# Interface mutations in a minibinder against a bacterial ABM domain-containing protein

## The starting design

The starting design is a 94-residue helical minibinder directed at a bacterial ABM domain-containing protein.

Target sequence: MAIKIVIKRHFRENTIEDAFDLLNNFRNDAMDQPGYISGETWVNHYDPRSITVVSTWQTVEDWIRWEESEERAANEAKLESLLEVPTKFELYDLGVPPGNSRS

Starting binder sequence: SEEEREERLEQIEELRNRARQRYYEAAGEIIEAKERLEEDPDDEEAREELRRAQRRLRQALFVARVIAFYYGVDFDDIIELALGPAGLAALLAR

In silico complex, binder last:
Amino acid sequence: MAIKIVIKRHFRENTIEDAFDLLNNFRNDAMDQPGYISGETWVNHYDPRSITVVSTWQTVEDWIRWEESEERAANEAKLESLLEVPTKFELYDLGVPPGNSRS
Amino acid sequence: SEEEREERLEQIEELRNRARQRYYEAAGEIIEAKERLEEDPDDEEAREELRRAQRRLRQALFVARVIAFYYGVDFDDIIELALGPAGLAALLAR
């Protein structure tokens, strides 16, 4: 079952160019992971320091494997000094209930 | 099949145990770092360790919520922690 992970970040003043470069590099790393389907970066129109990254994964297990990886931990550590608040994560299903119900 | 169901339950249990372990490890690291900062507020190494441990705690909590939602298990069963909102806020405070 495909899942959608939404990551919301709010960056400090005067860090947005560095933040965007890091986020692009981080997406490149994620794109090589098993189960990655797609990714988008959304910039809030009224507050360009508010950036949302949306990624889609084949399974939740594929995303957990990436989330637990040293590569992702290193990426998050690089972003930490640029953030105004801690990163927020949200999980979404793609509009279809899990097809693997065992009843 | 019954065999597939049993394998799925074992996989879920492994994910639960790993998330629980990550949570407790991060909480312990937070406590240790805060104790070092109480003794020396200028300890840069302890401050960096605190930020890293707090990030790991937030990540473990989110992963636990993902497991609870996707597999239909109780979040409290994964973490088995009775900190409540105040206790968790204390771990995440500076």

All structures and binding effects described here are computational predictions, not measurements.

The binder's second helix supplies most of the interface. Its Phe62, Val63 and Val66 cover a hydrophobic patch that includes target Ile5, Val60, Trp63, Ile64, Phe89 and Leu91. On the first helix, binder Arg18 and Arg22 meet acidic target side chains. Each variant is compared with the parent sequence, the best design up to that point.

## Arginine 22 to tyrosine and glutamine 59 to histidine

Binder Arg22 forms salt bridges with target Glu67 and Glu68, while binder Gln59 grazes target Glu67, Arg72 and Glu76. Judged against the parent sequence, this pair of mutations confers diminished predicted binding. The variant cannot be placed reliably and is dropped. Losing the salt bridges is a plausible cause, although the histidine may contribute.

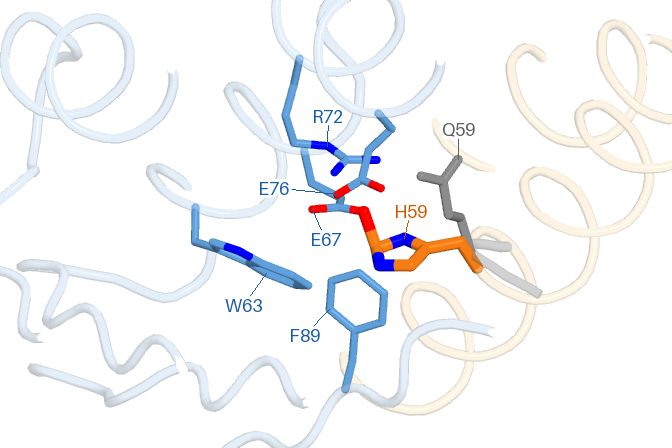
Glutamine 59 to histidine near target Trp63, Glu67, Arg72, Glu76 and Phe89, with the old side chain in gray, the new one in orange and target residues in blue. In every panel, a dashed line is a polar contact in that particular model; only those that persist from model to model count as bonds in the text.

## Glutamine 59 to glutamate

Binder Gln59, only lightly in touch with target Glu67, Arg72 and Glu76, now changes alone. Carrying glutamate here, the binder is predicted to attach more firmly, and the variant becomes the parent sequence. Glu59 forms a salt bridge with target Arg72, which apparently outweighs repulsion from the two nearby target glutamates.

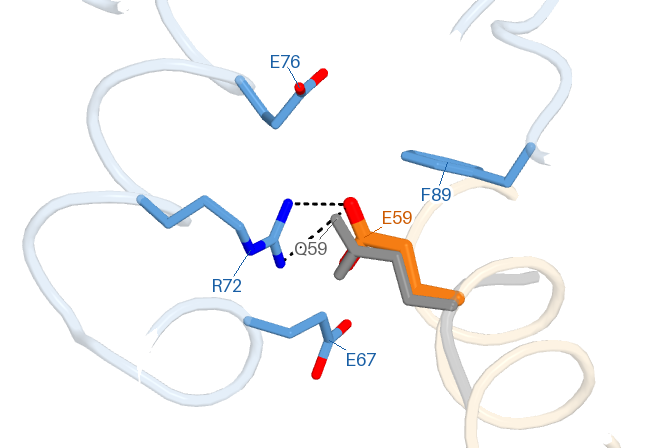
Glutamine 59 to glutamate, with target Glu67, Arg72, Glu76 and Phe89.

## Glutamate 59 to asparagine and phenylalanine 69 to lysine

Binder Glu59 pairs with target Arg72 amid like charges, and binder Phe69 rests against target Asp93. The computed outcome is positive for binding, and both mutations are carried forward.

Asn59 hydrogen-bonds to target Glu76. Lys69 lies along target Leu91, hydrogen-bonds to the Tyr92 backbone and forms a salt bridge with Asp93. Binder Arg55 also gains contact with target Glu76 and Ala77. Shedding a negative charge and adding a positive one both plausibly suit this acidic surface, but their contributions cannot be separated.

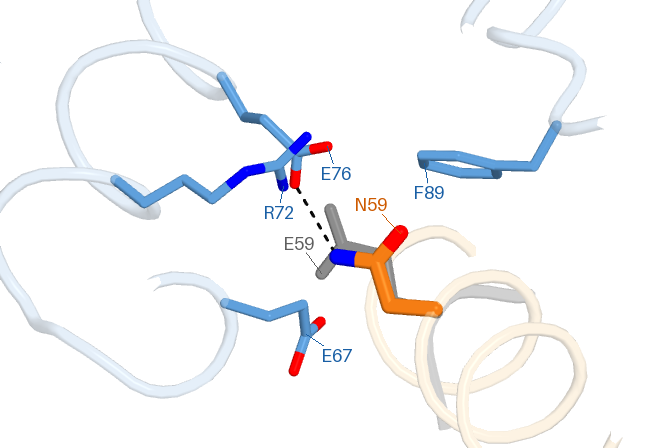
Glutamate 59 to asparagine, with target Glu67, Arg72, Glu76 and Phe89.

## Arginine 55 to histidine and tyrosine 70 to phenylalanine

Binder Arg55 lies across target Glu76 and Ala77 and pairs with Glu80, while binder Tyr70 contacts target Met1, Ile3 and Val60. Together the mutations are expected to lower affinity sharply, and neither is kept. No dependable binding pose emerges. Histidine lacks arginine's reach and steady charge, and phenylalanine lacks the hydroxyl, so either could be responsible.

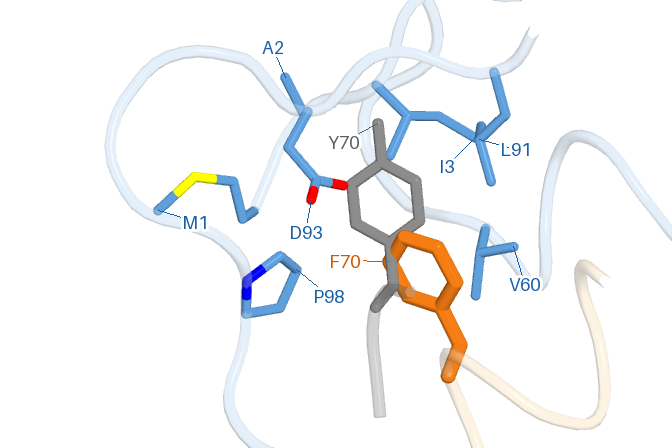
Tyrosine 70 to phenylalanine, with target residues including Met1, Ile3, Val60 and Leu91.

## Arginine 22 to methionine and lysine 69 to glutamate

Binder Arg22 pairs with target Glu67 and Glu68, and binder Lys69 engages target Leu91, Tyr92 and Asp93. Relative to the parent sequence, these mutations confer greatly diminished predicted binding and are discarded. The variant's position on the target is uncertain. Both changes remove a positive partner for an acidic group, and Glu69 would probably repel target Asp93 as well.

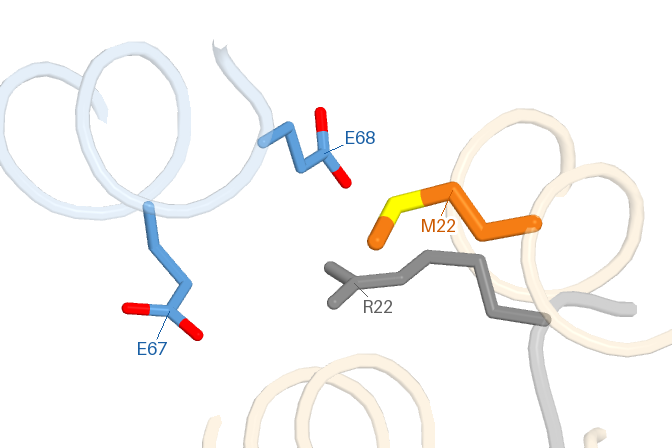
Arginine 22 to methionine, with target Glu67 and Glu68.

## Tyrosine 70 to tryptophan

Binder Tyr70 sits against target Met1, Ile3 and Val60. With tryptophan in its place, the binder is predicted to attach less firmly, so tyrosine stays. Trp70 keeps all three contacts and adds target Ala2. The contacts therefore do not explain the decline, though the larger ring may fit less well.

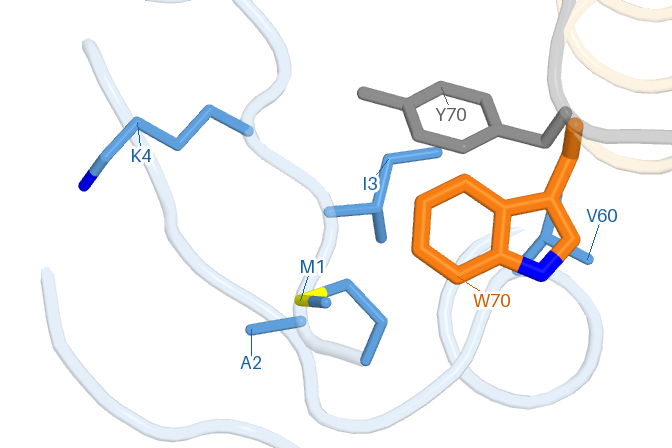
Tyrosine 70 to tryptophan, with target Met1, Ala2, Ile3, Lys4 and Val60.

## Valine 63 to alanine and tyrosine 71 to alanine

Binder Val63 packs against target Trp63, Ile64 and Glu67. Binder Tyr71 covers target Val60 and hydrogen-bonds to Glu61. The computed outcome is strongly negative for binding, and the parent sequence stands.

Ala63 only brushes target Trp63 and Ile64, and Ala71 makes no lasting contact. Binder Leu15 also loses its contact with target Ile64, as does binder Tyr70 with target Ile3. Shortening both side chains probably leaves the hydrophobic patch poorly covered.

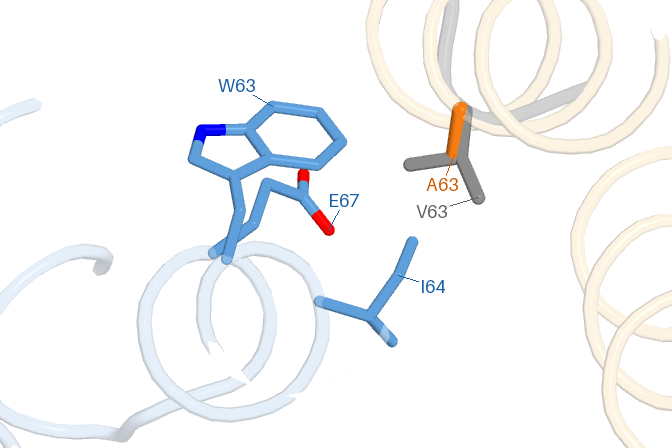
Valine 63 to alanine, with target Trp63, Ile64 and Glu67.

## Asparagine 59 to histidine and phenylalanine 62 to methionine

Binder Asn59 hydrogen-bonds to target Glu76, and binder Phe62 nestles among target Ile5, Trp63, Phe89 and Leu91. The double mutation is expected to lower affinity substantially and is not retained. No reliable complex is predicted. Flexible methionine may fill this aromatic site less well than a rigid ring, but histidine 59 could share the blame, having also appeared in an earlier unfavorable pair.

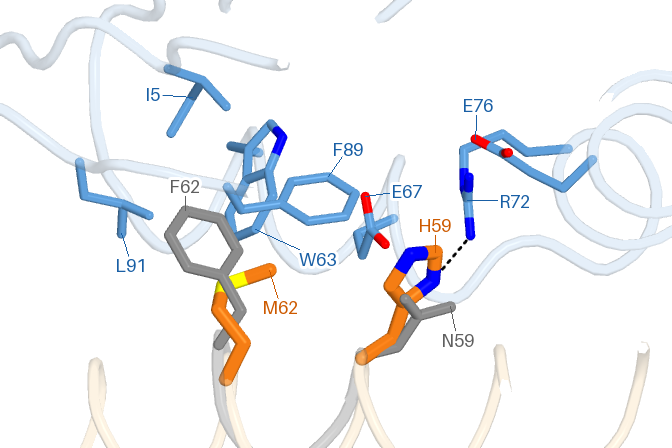
Phenylalanine 62 to methionine and asparagine 59 to histidine, with target residues including Ile5, Trp63, Glu76, Phe89 and Leu91.

## Arginine 51 to tyrosine and valine 63 to asparagine

Binder Arg51 makes only marginal contact with target Glu80, while binder Val63 rests on target Trp63, Ile64 and Glu67. Judged against the parent sequence, the mutations confer improved predicted binding, and this variant becomes the new parent.

Tyr51 packs against target Glu80. Asn63 keeps the contact with target Ile64 and hydrogen-bonds to Trp63 and Glu67, suggesting that an amide suits this boundary between nonpolar and charged surface. Neither mutation can be credited alone.

Neighboring residues also adjust. Binder Asn59 turns from target Glu76 to Glu67, and binder Arg22 settles against target Glu68. Binder Leu15 and Val66 lose contact with target Ile64 and Trp63, respectively.

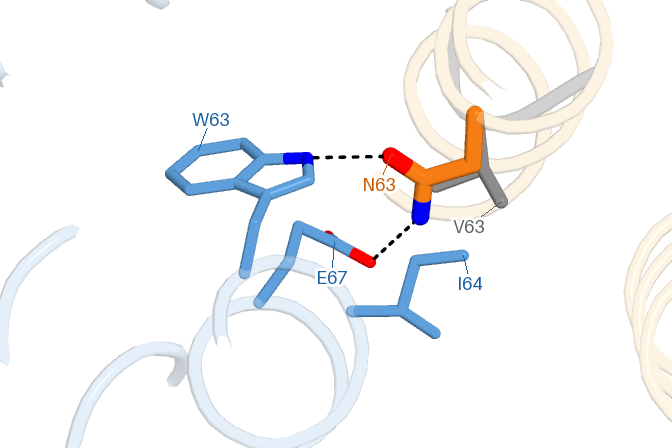
Valine 63 to asparagine, with target Trp63, Ile64 and Glu67.

## Asparagine 63 to aspartate

Binder Asn63 touches target Ile64 and hydrogen-bonds to Trp63 and Glu67. Carrying aspartate instead, the binder is predicted to attach far less firmly, so asparagine is kept. The variant has no well-defined pose. Because the two side chains are nearly the same size, charge is the likely cause: aspartate replaces a hydrogen-bond donor with a negative group beside target Glu67.

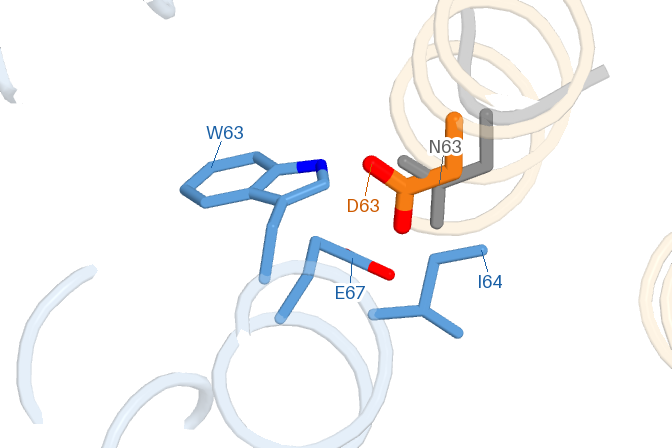
Asparagine 63 to aspartate, overlaid on the parent's pose, with target Trp63, Ile64 and Glu67.

## Arginine 58 to lysine

Binder Arg58 lies against Pro86 in a target loop. The computed outcome is strongly negative for binding, and arginine remains. Lys58 holds no stable contact, while binder Tyr51 and Asn59 lose their contacts with target Glu80 and Phe89, respectively. Since the charge is unchanged, arginine's length and flat guanidinium group probably matter here.

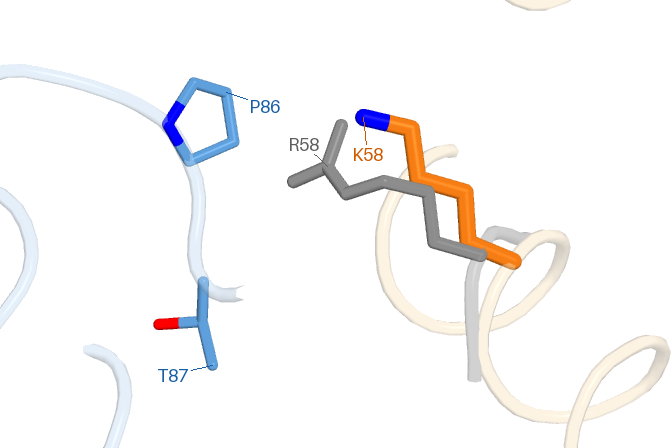
Arginine 58 to lysine, with target Pro86 and Thr87.

## Lysine 69 to arginine and tyrosine 70 to methionine

Binder Lys69 contacts target Leu91, the Tyr92 backbone and Asp93. In the current parent sequence, binder Tyr70 touches target Ile3 and Val60 and hydrogen-bonds to the Lys4 backbone. The mutations are expected to lower affinity markedly and are set aside.

Arg69 touches target Leu91 and Pro98, and Met70 still reaches target Ile3 and Val60. However, both backbone hydrogen bonds and the salt bridge disappear, suggesting that nonpolar contact cannot replace these polar links.

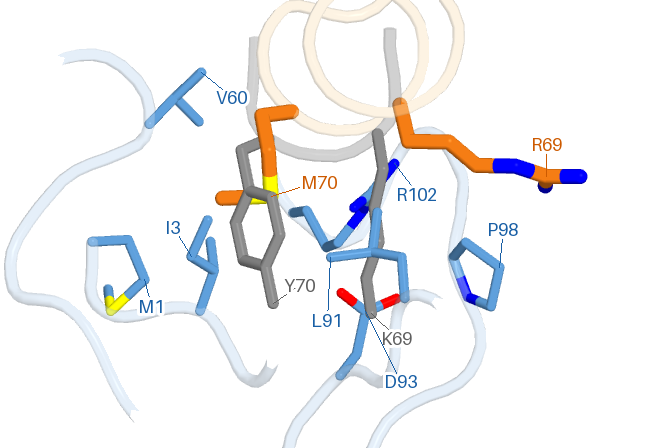
Tyrosine 70 to methionine and lysine 69 to arginine, with target residues including Ile3, Val60, Leu91, Asp93 and Pro98.

## Arginine 18 to alanine and arginine 94 to valine

Binder Arg18 lies against target Glu68 and forms a salt bridge with it, whereas the binder's terminal Arg94 has no persistent target contact. Compared with the parent sequence, this pair confers much weaker predicted binding and is dropped. The variant cannot be confidently positioned. Loss of the salt bridge is the more obvious explanation, though neither mutation is tested alone.

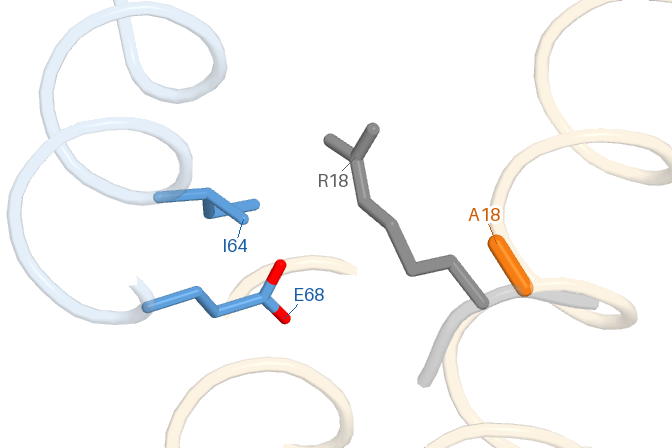
Arginine 18 to alanine, with target Ile64 and Glu68.

## Leucine 15 to phenylalanine and arginine 65 to tyrosine

Binder Leu15 touches target Glu61, and binder Arg65 skims target Leu91. With both mutations, the binder is predicted to attach much less firmly, leaving the parent sequence unchanged. No trustworthy pose is obtained. The rings may crowd the interface or disturb the binder's helices, but these few contacts do not establish a cause.

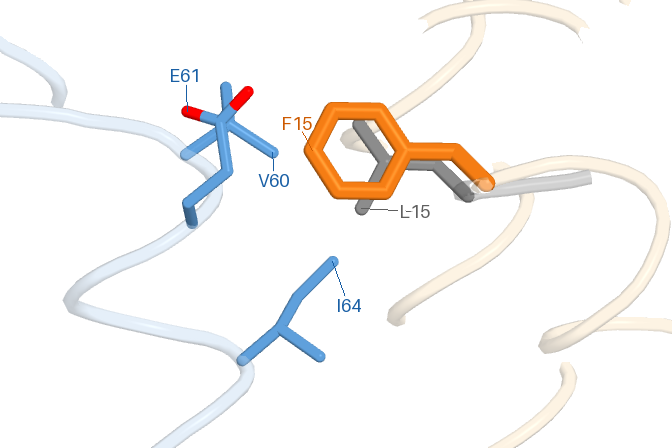
Leucine 15 to phenylalanine, overlaid on the parent's pose, with target Val60, Glu61 and Ile64.

## Asparagine 59 to glycine

Binder Asn59 now hydrogen-bonds to target Glu67 and packs against both it and Phe89. The computed outcome is strongly negative for binding, and asparagine stays. The variant's placement is unresolved. Glycine has no side chain to make these contacts and may also destabilize the binder's main interface helix.

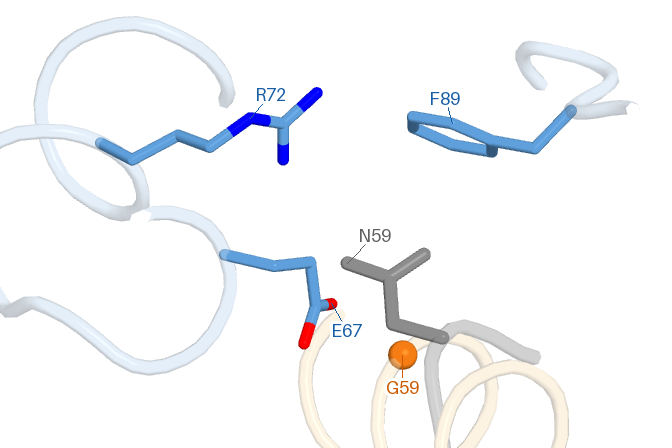
Asparagine 59 to glycine, with target Glu67, Arg72 and Phe89.

## Arginine 55 to phenylalanine

Binder Arg55 spans target Glu76 and Ala77 and forms a salt bridge with Glu80. Phenylalanine here is expected to lower affinity greatly and is not adopted. No convincing complex results. Consistent with the earlier variant containing histidine 55, this acidic stretch appears to favor a long, positive side chain over a ring.

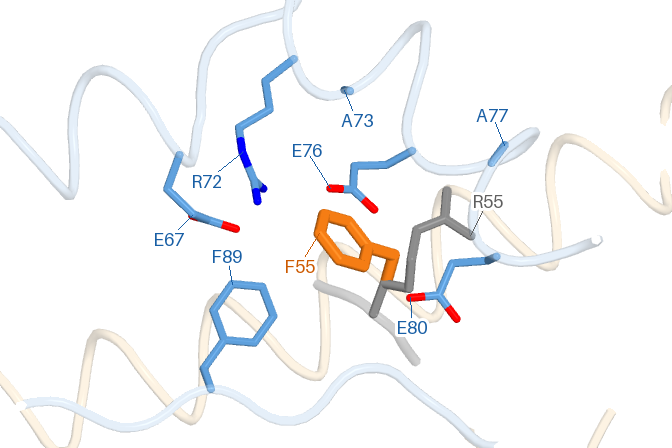
Arginine 55 to phenylalanine, with target residues including Glu76, Ala77 and Glu80.

## The final design

The best design carries four mutations: arginine 51 to tyrosine, glutamine 59 to asparagine, valine 63 to asparagine and phenylalanine 69 to lysine. Its predicted binding is far better than that of the starting design, and its interface is modelled with confidence.

Final binder sequence: SEEEREERLEQIEELRNRARQRYYEAAGEIIEAKERLEEDPDDEEAREELYRAQRRLRNALFNARVIAKYYGVDFDDIIELALGPAGLAALLAR

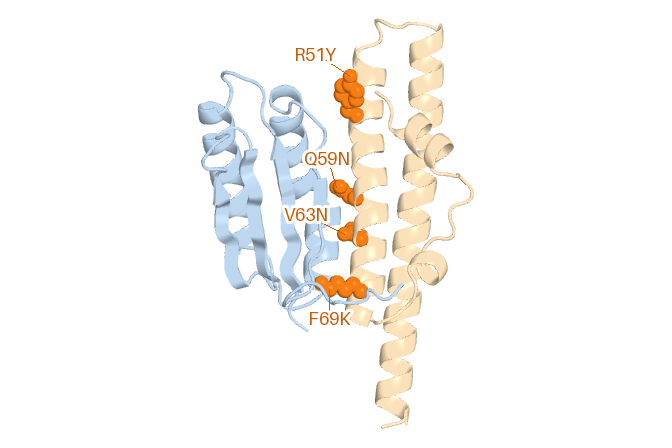
The final complex, with the target in pale blue, the binder in pale orange and side chains that differ from the start as orange spheres.

## What the predictions favor

The predictions favor a hydrophobic center surrounded by well-matched polar groups. Binder Phe62, Val66 and Ile67 cover the target's nonpolar patch. Binder Tyr70 and Tyr71 combine packing on target Val60 with hydrogen bonds to the Lys4 backbone and Glu61, respectively. Beside target Glu67, the best design places neutral amides at binder positions 59 and 63.

Around this center, positive side chains meet the target's acidic groups: binder Arg18 and Arg22 at Glu68, with Arg22 also at Glu67, binder Arg55 at Glu80, and binder Lys69 at Asp93. Binder Tyr51 and Arg58 add packing on target Glu80 and Pro86, respectively.

Single mutations argue most directly against phenylalanine at binder position 55, lysine at 58, glycine at 59, aspartate at 63 and tryptophan at 70. Evidence for the other positions comes from paired changes and is less specific. Overall, the predictions favor preserving the salt bridges and backbone hydrogen bonds, and they disfavor even conservative substitutions that give up a well-placed contact.